The target is a MerR family transcriptional regulator from Paenibacillus, possibly only one domain of it. Proteins of this family typically bind DNA and switch genes on or off in response to a signal.

Target: MLTYKIDEVAKQCGLTKRTIRYYEEIGLLPSPQRSEGNMRLYTQEDVDLLKKIVSAKEVLGFSLQELQRYISAAEILKGQREEYRERTDNLLPAERREMLEDMEAALNEQLELMEGKINSIRMLQTELEELRVRVRERKILLDKELGSAPS

The binder is a nanobody, a single antibody domain that makes contact mainly through three loops, CDR1, CDR2 and CDR3. Residues in both proteins are numbered sequentially along the chain shown.

Starting binder: EVQLLESGGGLVQPGGSLRLSCAASGRTFRLGAMGWFRQAPGKGREFVATISRSSRYIYYGDSVKGRFTISRDNSKNTAYLQMNSLRAEDTAVYYCAAGKNFQLGAPPPEQYDYWGQGTQVTVSS

Here is the predicted structure of the unmutated complex.
Amino acid sequence: MLTYKIDEVAKQCGLTKRTIRYYEEIGLLPSPQRSEGNMRLYTQEDVDLLKKIVSAKEVLGFSLQELQRYISAAEILKGQREEYRERTDNLLPAERREMLEDMEAALNEQLELMEGKINSIRMLQTELEELRVRVRERKILLDKELGSAPS
Amino acid sequence: EVQLLESGGGLVQPGGSLRLSCAASGRTFRLGAMGWFRQAPGKGREFVATISRSSRYIYYGDSVKGRFTISRDNSKNTAYLQMNSLRAEDTAVYYCAAGKNFQLGAPPPEQYDYWGQGTQVTVSS
Repeated sequence: MLTYKIDEVAKQCGLTKRTIRYYEEIGLLPSPQRSEGNMRLYTQEDVDLLKKIVSAKEVLGFSLQELQRYISAAEILKGQREEYRERTDNLLPAERREMLEDMEAALNEQLELMEGKINSIRMLQTELEELRVRVRERKILLDKELGSAPS
Repeated sequence: EVQLLESGGGLVQPGGSLRLSCAASGRTFRLGAMGWFRQAPGKGREFVATISRSSRYIYYGDSVKGRFTISRDNSKNTAYLQMNSLRAEDTAVYYCAAGKNFQLGAPPPEQYDYWGQGTQVTVSS
């Protein structure tokens, strides 16, 4: 299994070593395995997770608390999807429905976070569109004055 | 529903080791997290460890970090707590807990839906 040292992870993710350790401390990143020399060893899966965290913060503007909620829901969804796939023939239809309800709840949590971000963007966009309308109206009024002011 | 049954408790000398098991039965397909709490006489419940269903997220209480290891075997619906370098302060009733949800970090006891009856661990010379 290919592993990375913290310096390599920091380079690949565009993060400082302090930030990576902080994410571990607050539980956002799982604790890495350690070498015999007590050096942190990260997997590709850890690197991929860190890249997603960076993207979510920069692109979506997630707070740390929003990231924790999103990742918690993602972990539940992953576990339920794996369980559903592996145990379909061993569960009653009512039990399978309950698993799907749990998956839907986890998806709804993630979708609520996304909708909140989308709505914030839409509100700002609407404000700019309304301002643009007013700017255009003022230009039309001035155009009429310019066209009607020969003397 | 889910029932949890702890085993593996007992009397051990300081520096010794014990392995606790928590077997889950019933509707175990709904379990997202399993964990351990402990309660010493006259004290409140203390968080010991928790593990997500995928085993990717594992958290320990500060007093047990480096000495205890939690794991789970989903094929047996069982969580384990390997306790090494035991101290007198580890003497307590250890409770297994499980819940449908998983929260990053060390969730409070109120976030677990199911509890075992506890197993006594006594560390004494």

The site lies mostly on target helices, with a loop at one edge. Much of it is acidic: E45, D46, E75, E83, E95, E98 and D102. Between the charges lie greasy patches, formed by L28, P30, L49, I71 and I76 and, further along, by L91 and M99. In the starting complex, CDR1 faces E95 and E98, CDR2 spans the middle, and CDR3 sets F102 and L104 against the helix carrying I71 and E75.

Nothing here has been measured in a lab: the structures are modeled, and each effect is called from a structure prediction model's own judgment of the interface. Each round edits the running best, the most favorable design so far.

## Round 1: R56->N and K100->H

This round edits CDR2 at R56->N and CDR3 at K100->H. With both in place, predicted binding falls, and the starting design stays the running best. The binder's R56 forms salt bridges with target E45 and D46 and packs on P30, though it also sits near the like-charged K78. K100 does little more than graze I76. Neither new side chain is placed reliably. Asparagine is shorter and uncharged, so lost salt bridges probably contribute, but the pair doesn't separate the two effects.

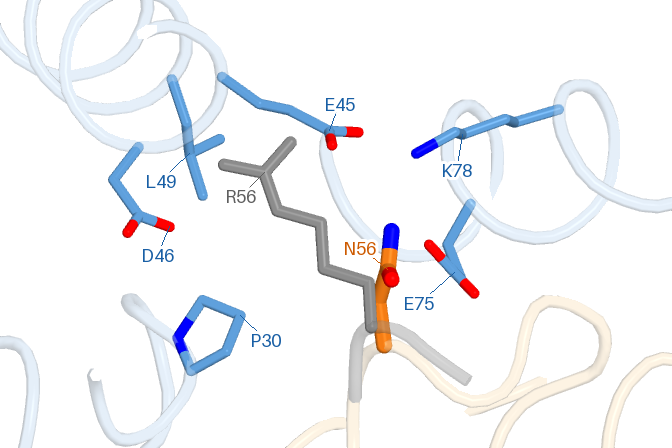
Close-up of R56->N near target residues P30, E45, D46, L49, E75 and K78, with the old side chain gray, the new one orange and the target blue. The close-ups each come from a single predicted structure, whose polar contacts are dashed; the description keeps to bonds found in a majority of the models.

## Round 2: F29->E and R56->T

Here CDR1 takes F29->E while CDR2 takes R56->T. The modeled complex suggests that the pair, versus the running best, greatly loosens binding to the target; the starting design is kept. F29 packs on target E83, L91, E95 and M99, and its backbone hydrogen-bonds to Q80. R56 holds the acidic pair E45 and D46. The model gives no trustworthy position for either replacement. A likely factor is charge, since glutamate brings a negative group toward E83 and E95 while threonine removes a positive one elsewhere. The shares can't be divided.

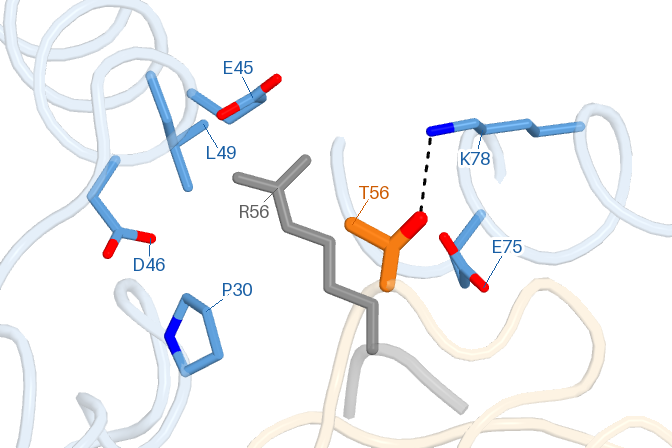
Close-up of R56->T near target residues P30, E45, D46, L49, E75 and K78.

## Round 3: R27->K and L104->F

The edits are R27->K in CDR1 and L104->F in CDR3. Binding was evaluated by prediction for the two together, which hurt it badly, so the running best is unchanged. R27 makes salt bridges with target E95 and E98. L104 packs on L28, Q68 and I71, and its backbone hydrogen-bonds to S72. The new contacts can't be read with confidence. Lysine keeps the positive charge, so the bulkier phenylalanine may be the greater problem, but this round can't confirm that.

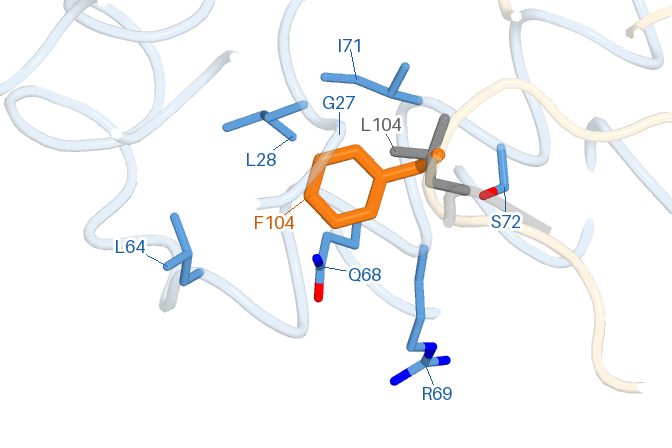
Close-up of L104->F, laid onto the earlier design's pose, near target residues L28, Q68, I71 and S72.

## Round 4: Y57->V

A single CDR2 edit, Y57->V, is tried. For this variant, we'd expect binding to be weaker than the running best's, and the starting design carries forward. Y57 lies in the middle of the site, its ring against target P30, I71 and E75. Where valine would settle is uncertain in the model. Valine is also nonpolar but much smaller and has no ring, so it probably covers less of this surface.

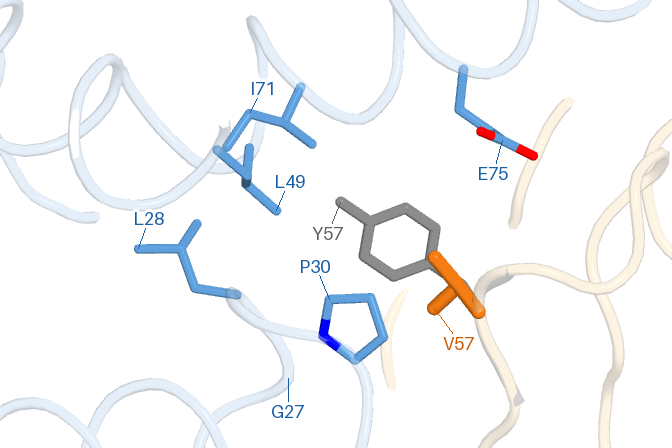
Close-up of Y57->V, laid onto the earlier design's pose, near target residues P30, L49, I71 and E75.

## Round 5: F29->W

This round returns to CDR1 with F29->W alone. Relative to the running best, the edit seems to leave complex formation with the target unaffected, and the starting design is retained. W29 packs on the same target residues as F29 did: E83, L91, E95 and M99. The backbone hydrogen bond to Q80 no longer appears. One large aromatic side chain replaces another, which probably explains why so little changes.

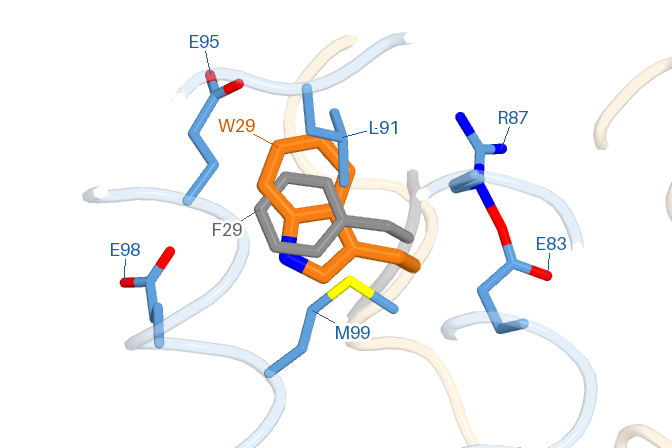
Close-up of F29->W near target residues E83, L91, E95 and M99.

## Round 6: R27->E and Y59->L

Two edits are made, R27->E in CDR1 and Y59->L in CDR2. With both in place, predicted binding falls sharply; the running best stands. R27 pairs with target E95 and E98, while the Y59 side chain hydrogen-bonds to the backbone of G27 and packs there. The variant's own contacts are too uncertain to interpret. Glutamate would put a negative charge opposite two others, a plausible source of repulsion. Leucine can't make the tyrosine's hydrogen bond, so it may share the blame.

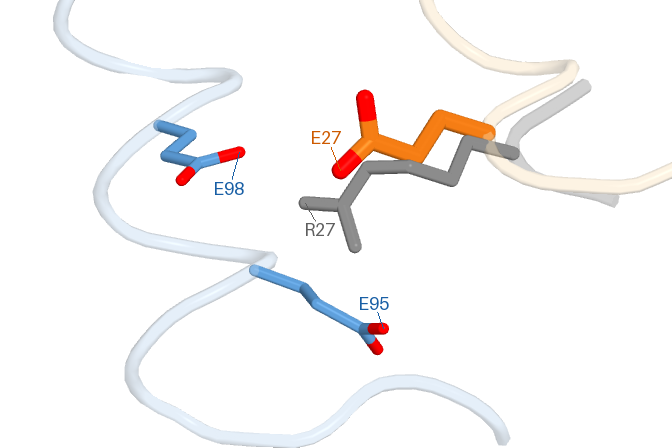
Close-up of R27->E near target residues E95 and E98.

## Round 7: Y57->D

The edit is Y57->D, in CDR2. The modeled complex suggests that it, versus the running best, loosens binding to the target by a wide margin. The starting design remains in place. The tyrosine's neighbors are target P30, I71 and E75, and the model offers no firm placement for the aspartate. The new side chain is small and negatively charged, a poor match for two greasy residues and a glutamate, which likely accounts for much of the loss.

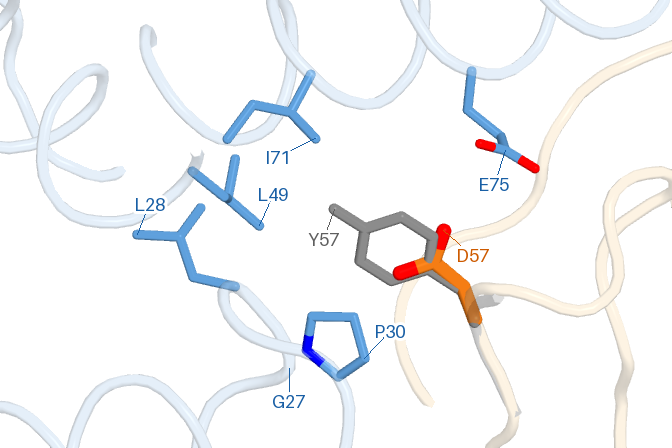
Close-up of Y57->D, laid onto the earlier design's pose, near target residues P30, L49, I71 and E75.

## Round 8: R53->K

CDR2 receives R53->K. Binding was evaluated by prediction for this edit, which helped it greatly, so the variant becomes the running best. R53 packs on target G79 and forms a salt bridge with E83. K53 keeps both contacts and also packs on Q80 and along E83. Elsewhere T28 gains a hydrogen bond to R87, while R56 no longer packs on P30 or crowds K78. The charge is the same before and after, and these modest shifts don't fully explain so large a gain.

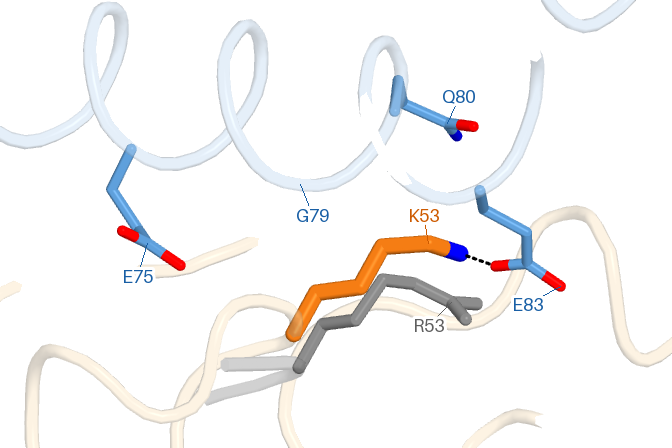
Close-up of R53->K near target residues E75, G79, Q80 and E83.

## Round 9: R56->Y

Built on the K53 design, this round makes R56->Y in CDR2. For the variant, we'd expect binding to be on par with the running best's, and the K53 design is kept. In that design R56 only lightly touches target P30, E45, L49 and E75. Y56 packs on P30, E45 and L49 and hydrogen-bonds to D46. The tyrosine lacks the arginine's positive charge, but its packing and polar contact may make up for that.

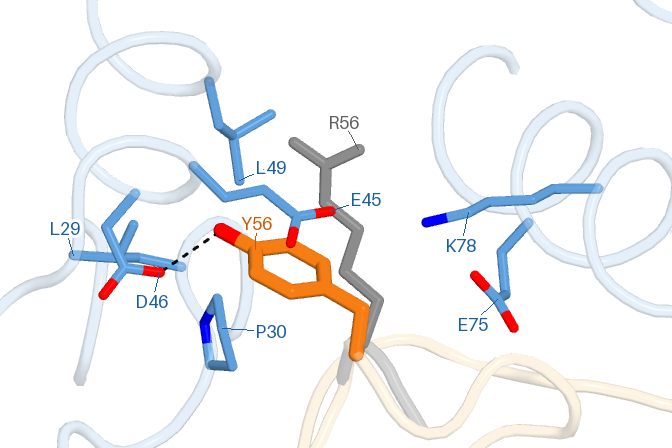
Close-up of R56->Y near target residues P30, E45, D46 and L49.

## Round 10: F29->K

The edit is F29->K in CDR1, by itself. Relative to the running best, it seems to strongly disfavor complex formation with the target, and the K53 design carries on. F29 now packs on target R87, L91, E95, E98 and M99. No position for the lysine can be trusted. Nearby acids might be expected to welcome a positive charge, but lysine also gives up the aromatic ring, and that lost packing may cost more in this setting.

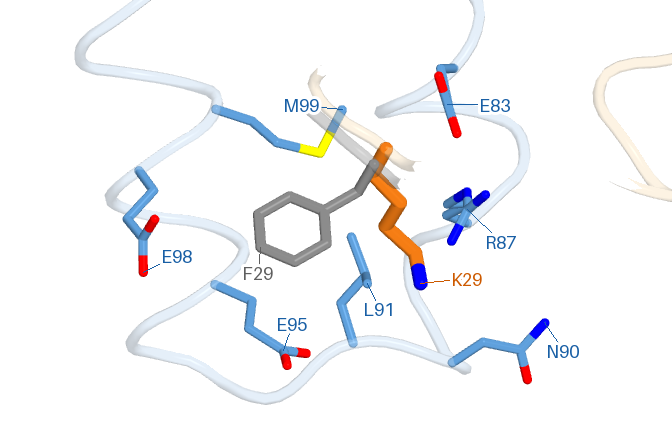
Close-up of F29->K, laid onto the earlier design's pose, near target residues E83, L91, E95, E98 and M99.

## Round 11: L104->P

In CDR3, the edit is L104->P. With it in place, predicted binding falls, and the running best doesn't change. L104 packs on target G27, L28, Q68 and I71; P104 keeps only G27 and Q68. New backbone hydrogen bonds appear, from F29 to Q80 and from F102 to S72, but T28 loses its hydrogen bond to R87. The likeliest reason is the lost nonpolar contact with L28 and I71.

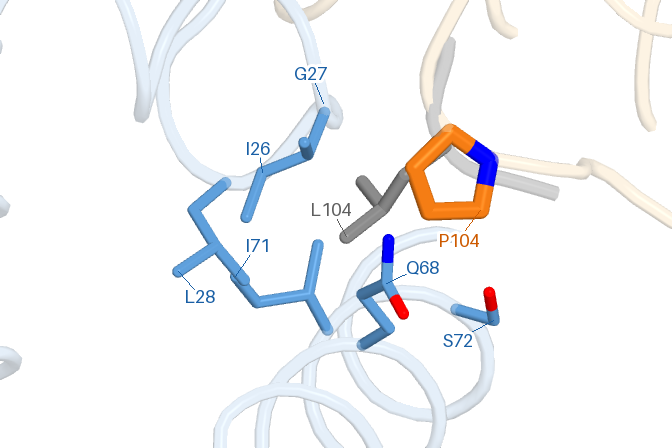
Close-up of L104->P near target residues G27, L28, Q68 and I71.

## Round 12: K53->Y and Q111->D

This round combines K53->Y in CDR2 with Q111->D in CDR3. The modeled complex suggests that the pair, versus the running best, loosens binding to the target severely, so the K53 design is retained. K53 packs on target G79, Q80 and E83 and forms a salt bridge with E83. Y53 packs on G79 and only hydrogen-bonds to E83. Position 111 has no steady target contact before or after. Losing the positive charge beside E83 probably matters, though the effect of Q111->D isn't isolated.

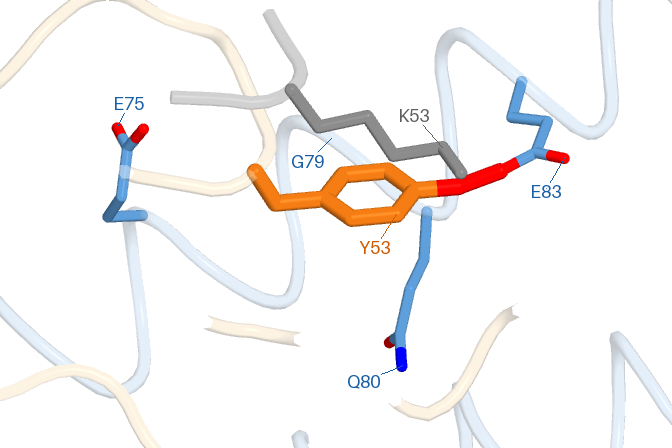
Close-up of K53->Y near target residues G79, Q80 and E83.

## Round 13: Y57->F

CDR2 is edited once, at Y57->F. Binding was evaluated by prediction for the variant, which helped it, and the F57 design is the new running best. Both rings pack on target P30, L49, I71 and E75, and K53 gains a hydrogen bond to Q80. Phenylalanine is tyrosine without the hydroxyl. Because that group had no target hydrogen bond in the previous running best, removing it may suit these largely nonpolar surroundings.

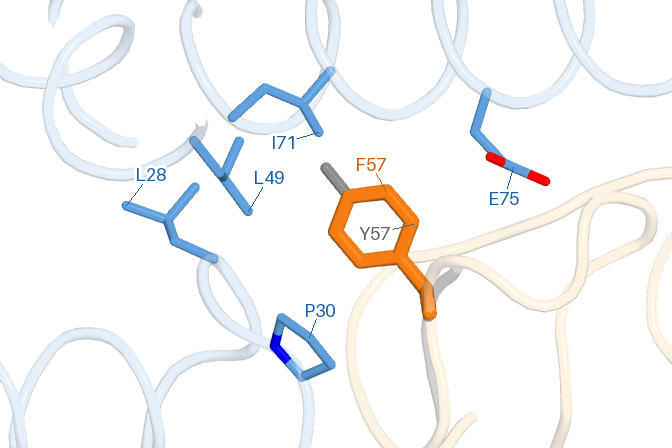
Close-up of Y57->F near target residues P30, L49, I71 and E75.

## Round 14: F29->K and G32->N

Two CDR1 edits are made together, F29->K and G32->N. For this variant, we'd expect binding to be stronger than the running best's, and it takes over that role. K29 packs on target E83, L91, E95 and M99, adds a salt bridge with E83, and has a backbone hydrogen bond to Q80. N32, where glycine had no steady contact, packs on I76 and hydrogen-bonds to Q80 and D102. R30 loses its salt bridge with E98. The new polar and charged contacts plausibly drive the gain, which belongs to the pair.

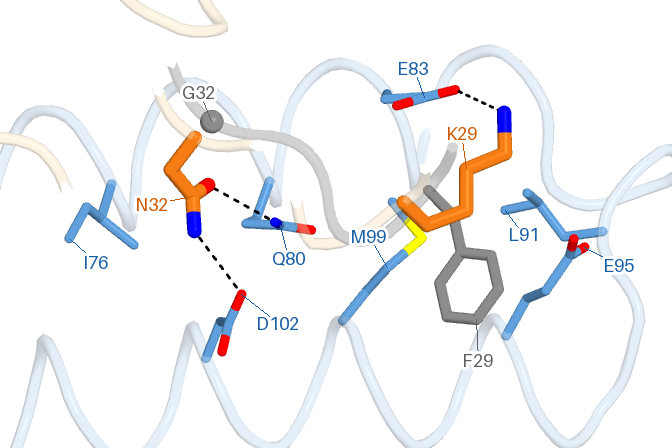
Close-up of F29->K and G32->N near target residues I76, Q80, E83, L91, E95, M99 and D102.

## Round 15: K29->F and F57->Y

This round reverses two earlier changes, K29->F in CDR1 and F57->Y in CDR2, and keeps N32. Relative to the running best, the pair seems to disfavor complex formation with the target, so the K29 and F57 design stays. F29 packs on target E95, E98 and M99 but loses the salt bridge with E83. Y57 still packs on P30, I71 and E75 and gains a hydrogen bond to the backbone of L28, but no longer touches L49. The missing salt bridge is a likely contributor, though the two reversals aren't separated.

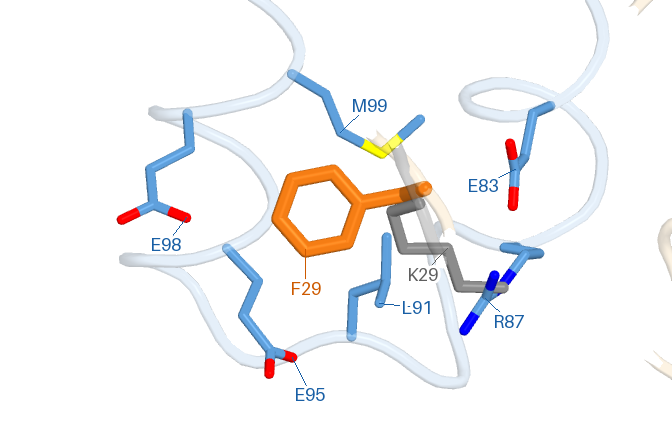
Close-up of K29->F near target residues E83, L91, E95, E98 and M99.

## Round 16: F102->V

The edit is F102->V, in CDR3. With it in place, predicted binding falls sharply, and the running best is unchanged. F102 packs on target S72, E75 and I76, whereas V102 just grazes I76. The whole pose shifts: K29 loses its contacts with Q80 and E83, while R30 and R56 pick up salt bridges with E98 and E75. Valine's smaller, ringless side chain probably fills too little of this patch.

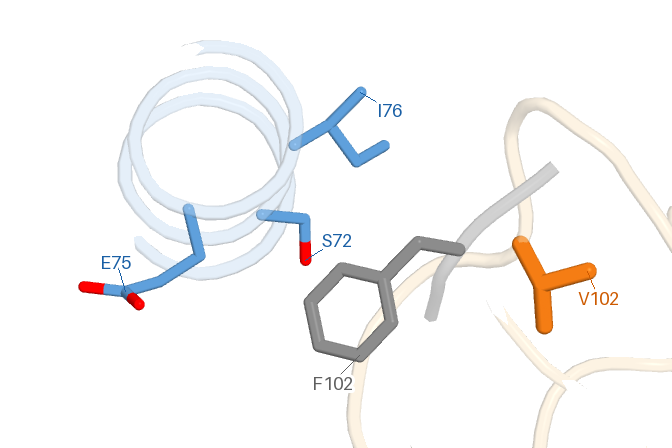
Close-up of F102->V near target residues S72, E75 and I76.

## The final design

The overall best is the design from round 14, which carries R53->K, Y57->F, F29->K and G32->N. It is predicted to bind far better than the start.

Final binder: EVQLLESGGGLVQPGGSLRLSCAASGRTKRLNAMGWFRQAPGKGREFVATISKSSRFIYYGDSVKGRFTISRDNSKNTAYLQMNSLRAEDTAVYYCAAGKNFQLGAPPPEQYDYWGQGTQVTVSS

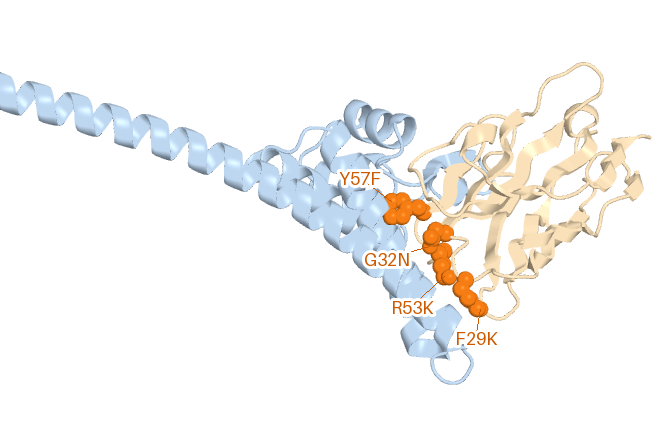
The whole final complex, with the target pale blue, the binder pale orange and the side chains that differ from the start shown as orange spheres.

## What this target wants from a binder

The predictions favor positive charge where the binder meets the acidic helices. Position 53 does best with lysine, beside E83 and Q80; arginine is clearly weaker, and tyrosine fails in a paired edit. R27 faces E95 and E98, and both pairs that alter it do badly, though neither isolates it.

Position 57 wants a flat aromatic ring over P30, L49, I71 and E75. Phenylalanine is preferred to tyrosine, valine is too small, and aspartate is worse still. Position 102 also wants its phenylalanine, against E75 and I76. Position 104 favors leucine in the pocket around L28 and I71: proline does worse, and phenylalanine fails in a pair.

Position 29 depends on its context. Phenylalanine and tryptophan are equivalent in the starting design, and lysine alone is harmful in the K53 design, yet lysine is part of the best design once N32 and F57 are present. Position 56 tolerates arginine or tyrosine, both able to reach E45 or D46, while the short asparagine and threonine appear only in losing pairs.

What to avoid, then, is added negative charge facing the acids, and small side chains where a ring covers a greasy patch. All of this is what the model favors, and whether any of these designs truly binds remains unknown.